A nanobody against the UPF0102 protein SPICUR_07695

A surface that mixes charged and oily groups poses a double problem. A binder must cover the nonpolar side chains while finding partners for the charges and backbone groups it takes away from water. The site considered here, on the UPF0102 protein SPICUR_07695 from Gammaproteobacteria, was of this kind, with aspartate-rich loops running among isoleucines, phenylalanines and arginines. All structures were modeled, and every verdict on binding is a prediction drawn from those models, not a measurement.

Target sequence: MNETPRARGAAAEDHALHYLQREGLRLKTRNFRIRRGEIDLIMEDNGEIVFVEVRARQSSRFGDGIDSITVAKRRRLIAAARAWLQRQRDEPMTRFDVIAVEPNTHQVEWIRDAFHADD

Starting nanobody: QVQLVESGGGLVQAGGSLRLSCAASGFTFRIINMAWYRQAPGKEREWVAAINVRGGKTRYADSVKGRFTISRDNAKNTVYLQMNSLKPEDTAVYYCNVIVNGASGVLRRYWGQGTQVTVSA

Backbone model:
């Protein structure tokens, strides 16, 4: 039975969320959107805000989960992150992480601090 | 092309220290993140420490906080992992990892071949 692309994306996102929660992170916001960008998961890790991009990984290539994060995608993530932070009262430490989920095995590759807003 | 070469591994008694090095070449100073990972026999590879190249901010896995220190030497194009108070559970192959902002703007991740660290009781 074939899942739609939206249903597969939602399943991967749910898996990533549960994985990160098991690792001790707390969920702040899901699917935060502005006109110019979107963030799949916004988590907290010991007071640090973690902006998480969830994506599929091809099982045949180790470490290739990050190589589709384009300049355009990073700009959209950064714009959304800045908008979310403007709603907060404090100025927390932040980072951008990538979670790559293998669609068949559900193996997770967690790439911490994959890039910085100023990069 | 981008090359990463780890060194400094070896056999050490519990409580001892080792300093790992990762010499990087082929980069154009678009390295964004440098990190150490480790993999013990029969286990999945786990993240150990990272340093943000631009800001110098460091992060550590809980299991190594206070014992390990990541640092960078721009003149030598090298990242280090100073490992103190080593425990048998630190035994693993240690891998250097970098994330690079490529010429096309696509992020790419590169790995070294690894260096063995063995901590005897």

Residues are numbered sequentially along each chain, not by an antibody scheme. At the start, the binder's CDR1 and CDR2 faced the target's C-terminal loop, from D113 to D119, while its CDR3 lay against target I66, I69 and R74. Every edit was made to the binder, and each design was compared with the best so far, called the reference.

Following I32M/R108K, the complex was predicted to be less stable. In CDR1, I32 had rested against target F115 and D119, whereas methionine made no lasting contact. Lysine in CDR3 gave up only a marginal touch on target I66. The branched isoleucine may have fitted better than a flexible chain, though the edits were not separated. The starting design remained the reference.

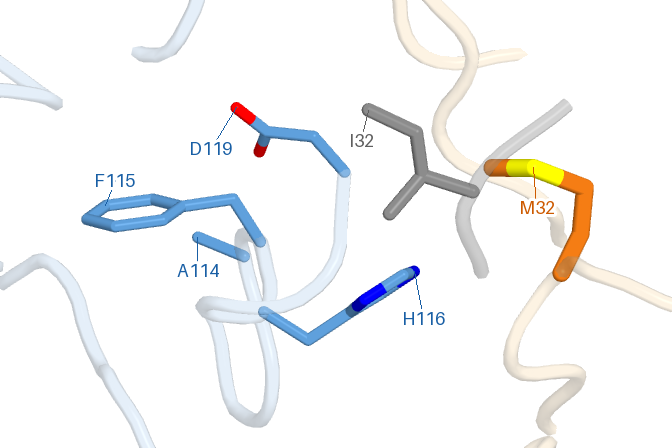
I32M beside target F115, H116 and D119, with the old side chain gray, the new one orange and the target's residues blue. Throughout, dashed lines are the polar contacts of just the one model drawn; the discussion ignores those that don't recur across predictions.

Relative to the reference, N52R/V106S made the predicted interaction stronger. N52 in CDR2 had simply leaned on target H116. Arginine added a hydrogen bond to that histidine and a salt bridge to target D113, a plausible benefit on an acidic loop. In CDR3, serine only brushed target D67, which valine had packed against. Although binder K57 lost its salt bridge to target E48, this design became the reference.

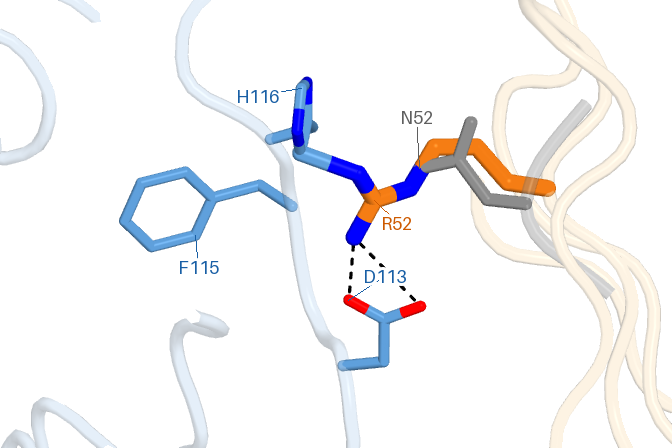
N52R with target D113, F115 and H116.

Once L107F/R108L was introduced, the nanobody was expected to be a far weaker binder, and no reliable pose emerged. L107 in CDR3 had nestled among target I66, I69, R74 and F115, while R108 had scarcely reached the target. A rigid ring may not fit where leucine did, but without a pose this remained conjecture.

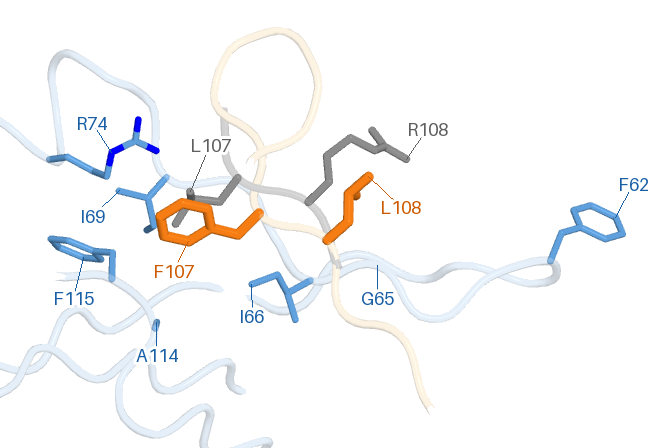
L107F/R108L with target F62, I66, I69, R74 and F115.

Predicted binding after G105S/L107N deteriorated sharply, again without a trustworthy pose. The backbone of binder G105 had hydrogen-bonded to target R74. Serine restricts the backbone more than glycine does, and asparagine brings a polar amide to a largely oily patch, so either could have unsettled CDR3.

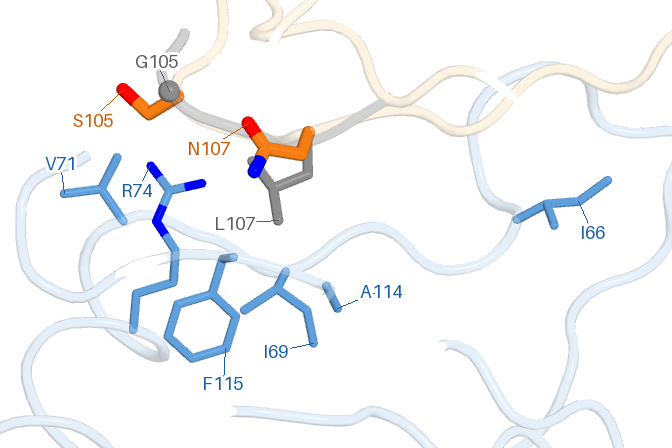
G105S/L107N with target I66, I69, V71, R74 and F115.

Carrying R52M/L107H, the binder was predicted to attach far less firmly. Methionine still lay against target D113 and H116 but lacked arginine's salt bridge and hydrogen bond. Histidine kept leucine's backbone bond to target I69 and gained hydrogen bonds to target R74 and A114, yet no longer packed on I66 or I69. The new polar contacts apparently could not repay the combined losses.

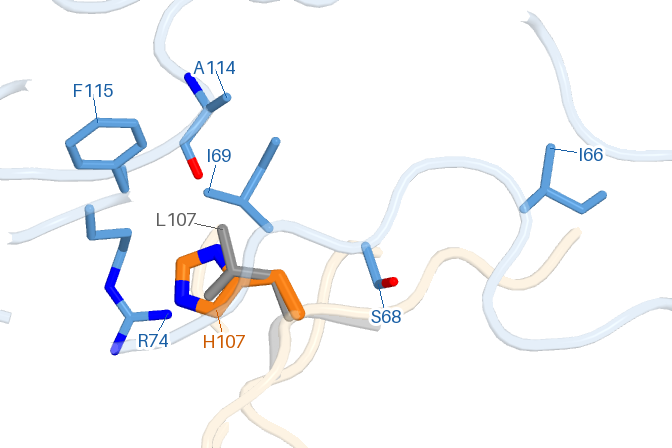
L107H with target I66, I69, R74, A114 and F115.

Following R52E/G105I, the modeled complex was much less stable. Glutamate set a negative charge beside target D113, turning attraction into likely repulsion. Isoleucine exchanged glycine's bond to target R74 for a backbone bond to target V71, and binder R109 lost its hold on target D64 and I66. Both parts of the interface were disturbed.

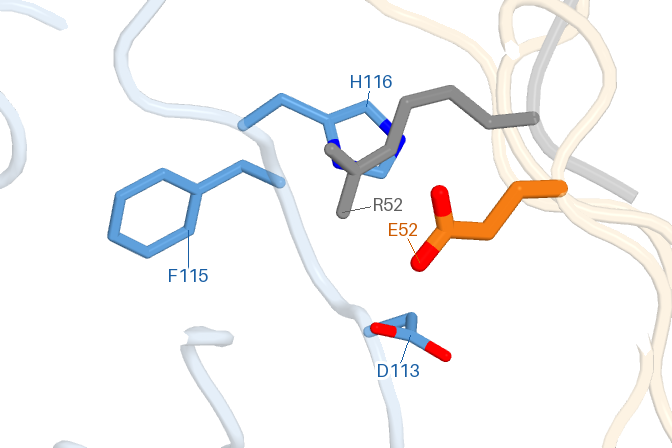
R52E with target D113, F115 and H116.

Relative to the reference, N33T/R108G left the predicted interaction neither stronger nor weaker. Threonine in CDR1 preserved asparagine's hydrogen bond to the backbone of target D113 and added one to target H116. Glycine replaced an arginine that had only grazed the target, although binder L107 lost its backbone bond to target I69. Gains and losses may have canceled, and the reference was kept.

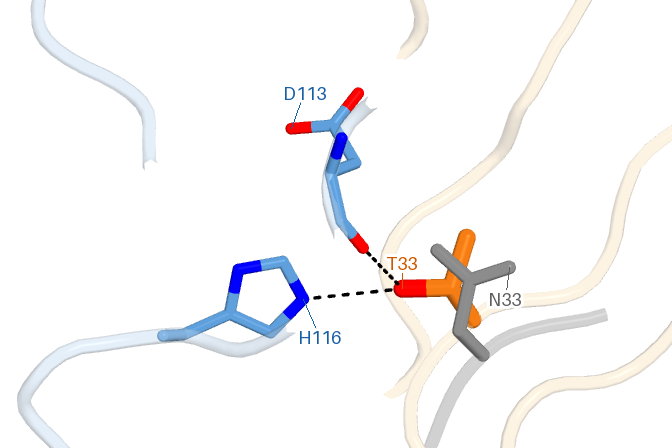
N33T with target D113 and H116.

Once N33R/G55S was introduced, the nanobody became a tighter binder in the model. Where asparagine had bonded to the backbone of target D113, arginine bonded to that of target R112 and lay against D113. Position 55 in CDR2 stayed clear of the target. Meanwhile binder R52 gained a hydrogen bond to the D113 backbone, packing on target F115 and a salt bridge to target D119. Part of the benefit may therefore have come through a better-seated neighbor. This design became the reference.

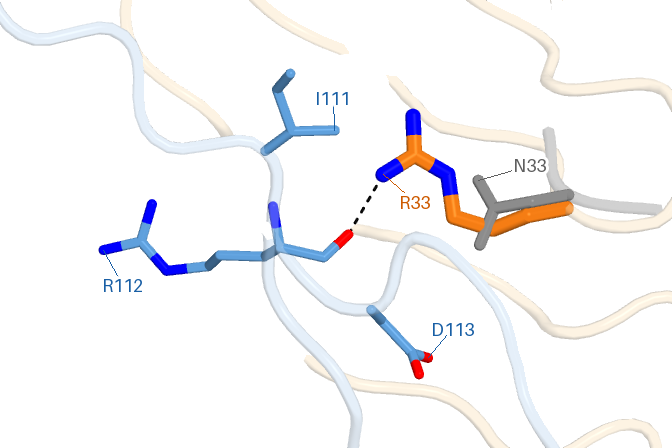
N33R with target I111, R112 and D113.

Computed binding after G105L/S106R deteriorated greatly, and the nanobody took a different pose. Hydrogen bonds from binder G105 to target R74 and from binder S106 to the backbone of target D67 gave way to leucine packing on target A81, R82, L85 and F96 and arginine pairing with target E91. The original site may have had no room for such large side chains.

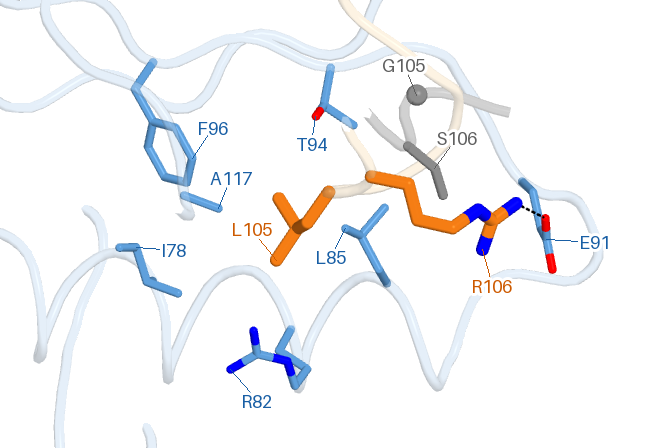
G105L/S106R with target I78, R82, L85, E91 and F96, the old binder laid onto the new pose.

Carrying R33Y/R52K, the binder was expected to attach much less firmly, and it could not be placed with confidence. Both arginines had engaged target D113 and the backbone around it. Lysine retains the charge but not the broad hydrogen-bonding guanidinium group, and tyrosine is bulky and neutral. Which mattered more was unresolved.

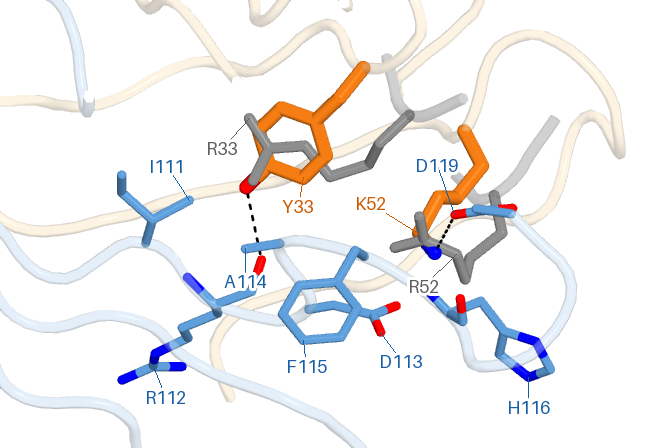
R33Y/R52K with target R112, D113, F115, H116 and D119.

Following R33E/R59H, the complex was predicted to be far less stable and had no dependable pose. R59 in CDR2 had formed salt bridges with target E48 and D113, which the shorter, mostly neutral histidine would struggle to keep. Glutamate at 33 presumably added repulsion from D113, where arginine had packed.

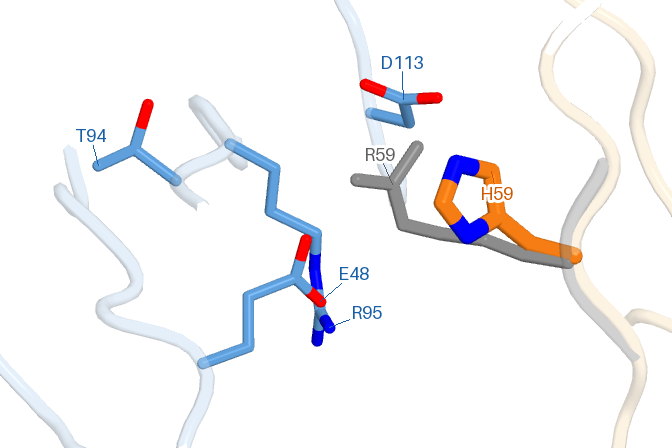
R59H with target E48, T94, R95 and D113, the variant laid onto the earlier design's pose.

Relative to the reference, N101E/R109Q made the modeled interaction stronger. Both edits lay in CDR3. Glutamate turned asparagine's hydrogen bond with target R74 into a salt bridge. Glutamine surrendered arginine's salt bridges to target D64 and E109, but hydrogen-bonded to that glutamate and still packed on target I66 and I111. The new charge pair may have driven the gain, though neither edit was tested alone. This design became the reference.

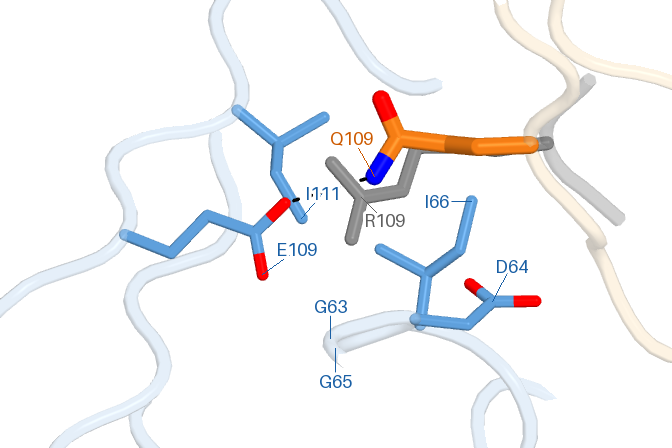
R109Q with target D64, I66, E109 and I111.

Once R30L/R52Y was introduced, the nanobody was predicted to be a much weaker binder. R30 in CDR1 had only skimmed target D119, and leucine made no lasting contact. Tyrosine hydrogen-bonded to target D113 but lost arginine's salt bridges and its packing on target F115 and H116. Hydrogen bonding alone seemed a poor substitute for that reach and charge.

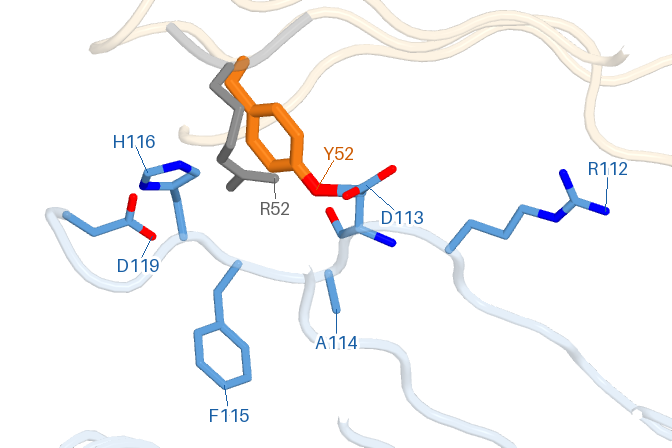
R52Y with target D113, F115, H116 and D119.

Predicted binding after I32T/R33N deteriorated markedly. Threonine lost isoleucine's packing on target F115 and D119, and asparagine lost arginine's bond to the backbone of target R112. Binder R52, though unedited, gave up the very contacts it had gained with N33R/G55S, which suggested that CDR1 helped to hold it in place.

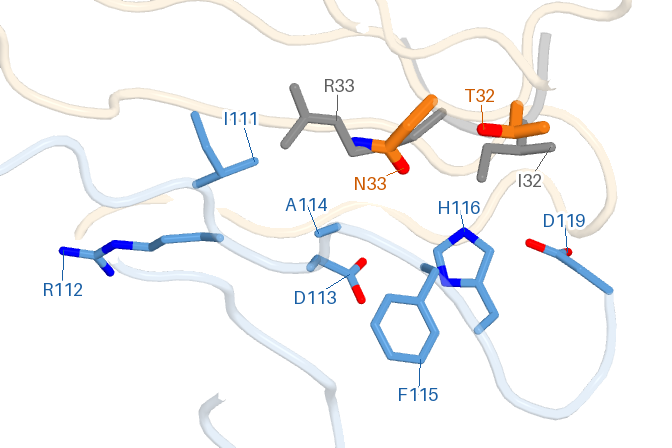
I32T/R33N with target R112, D113, F115, H116 and D119.

Carrying R52L/R59K, the binder attached far less firmly in the prediction. Lysine kept the salt bridges to target E48 and D113, though it lost arginine's bond to the backbone of target T94 and lay near the like charge of target R95. Leucine still touched target D113 and H116 but made none of arginine's polar contacts, probably the larger loss.

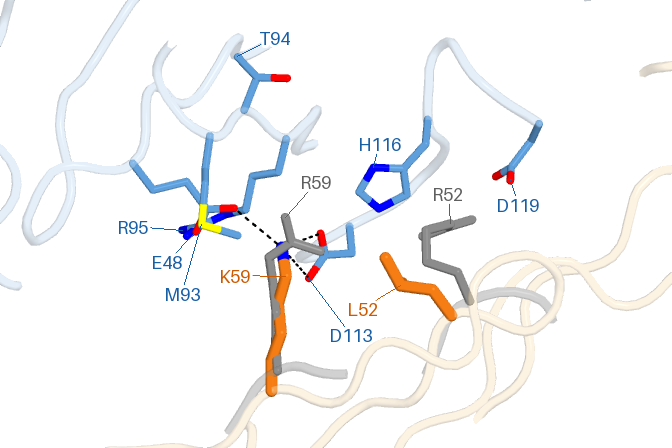
R52L/R59K with target E48, T94, R95, D113, H116 and D119.

Following R33S/L107Y, the computed complex was much less stable. Serine did not keep arginine's contacts with target R112 and D113. Tyrosine hydrogen-bonded to target R74 and lay against target A114 and F115, but abandoned leucine's contacts with target I66 and I69. As with histidine, a polar ring seemed ill suited to this hollow.

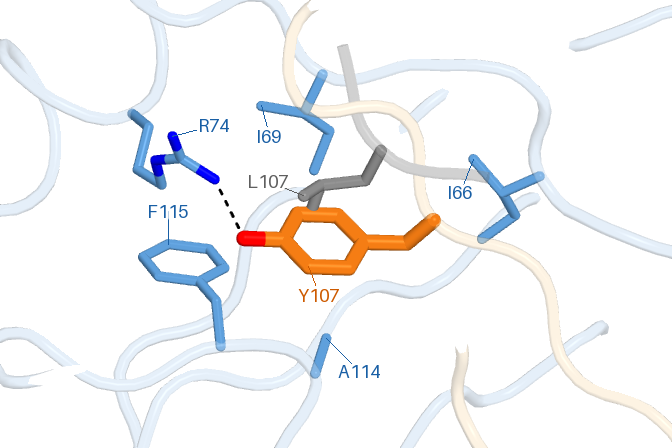
L107Y with target I66, I69, R74, A114 and F115.

Relative to the reference, R52K/L107I made the predicted interaction far weaker, leaving no credible pose. Lysine preserved the charge that had paired with target D113 and D119, and isoleucine the oily character that had suited target I66 and F115. Shape therefore appeared to matter at one position or both.

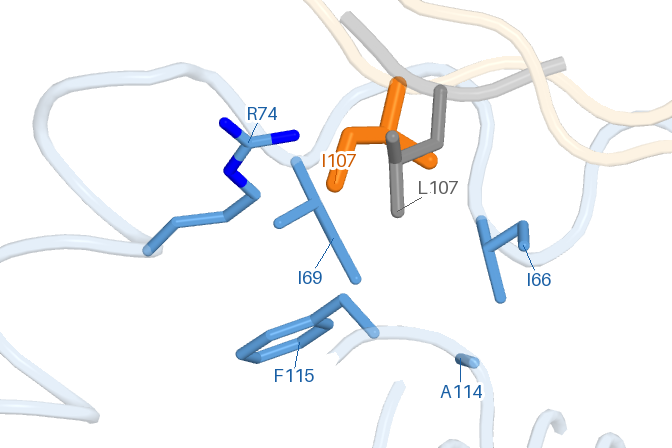
L107I with target I66, I69, R74, A114 and F115.

The best design overall carried N33R/N52R/G55S/N101E/V106S/R109Q. It was predicted to bind far better than the starting nanobody, with a confidently modeled interface.

Final nanobody: QVQLVESGGGLVQAGGSLRLSCAASGFTFRIIRMAWYRQAPGKEREWVAAIRVRSGKTRYADSVKGRFTISRDNAKNTVYLQMNSLKPEDTAVYYCNVIVEGASGSLRQYWGQGTQVTVSA

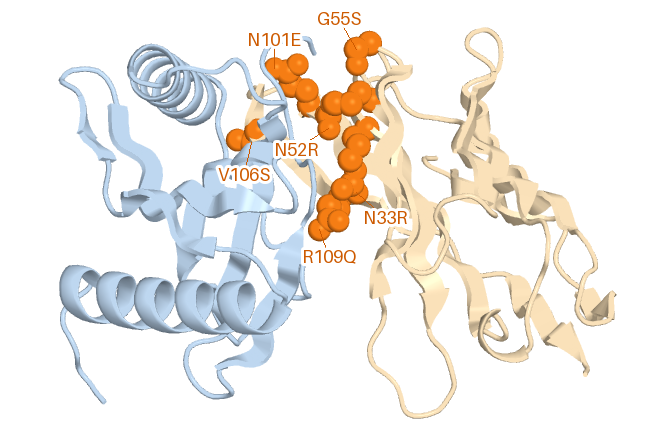
The whole final complex, with the target pale blue, the binder pale orange and the side chains that differ from the start as orange spheres.

Because the edits always came in pairs, the preference at any single position is an inference. On the target's acidic C-terminal loop, the predictions favored arginines at binder positions 33, 52 and 59, gathered around target D113 and reaching the R112 backbone, D119 and E48, respectively, with isoleucine at 32 against target F115. In CDR3 they favored glutamate at 101 opposite target R74, glycine at 105, and leucine at 107 among target I66, I69 and F115. Neutral glutamine sufficed at 109, beside binder I99 on target I66, while position 108 made little contact. The predictions argued against acidic side chains facing target D113, against enlarging G105, and against replacing R52 or L107, even with their nearest chemical relatives.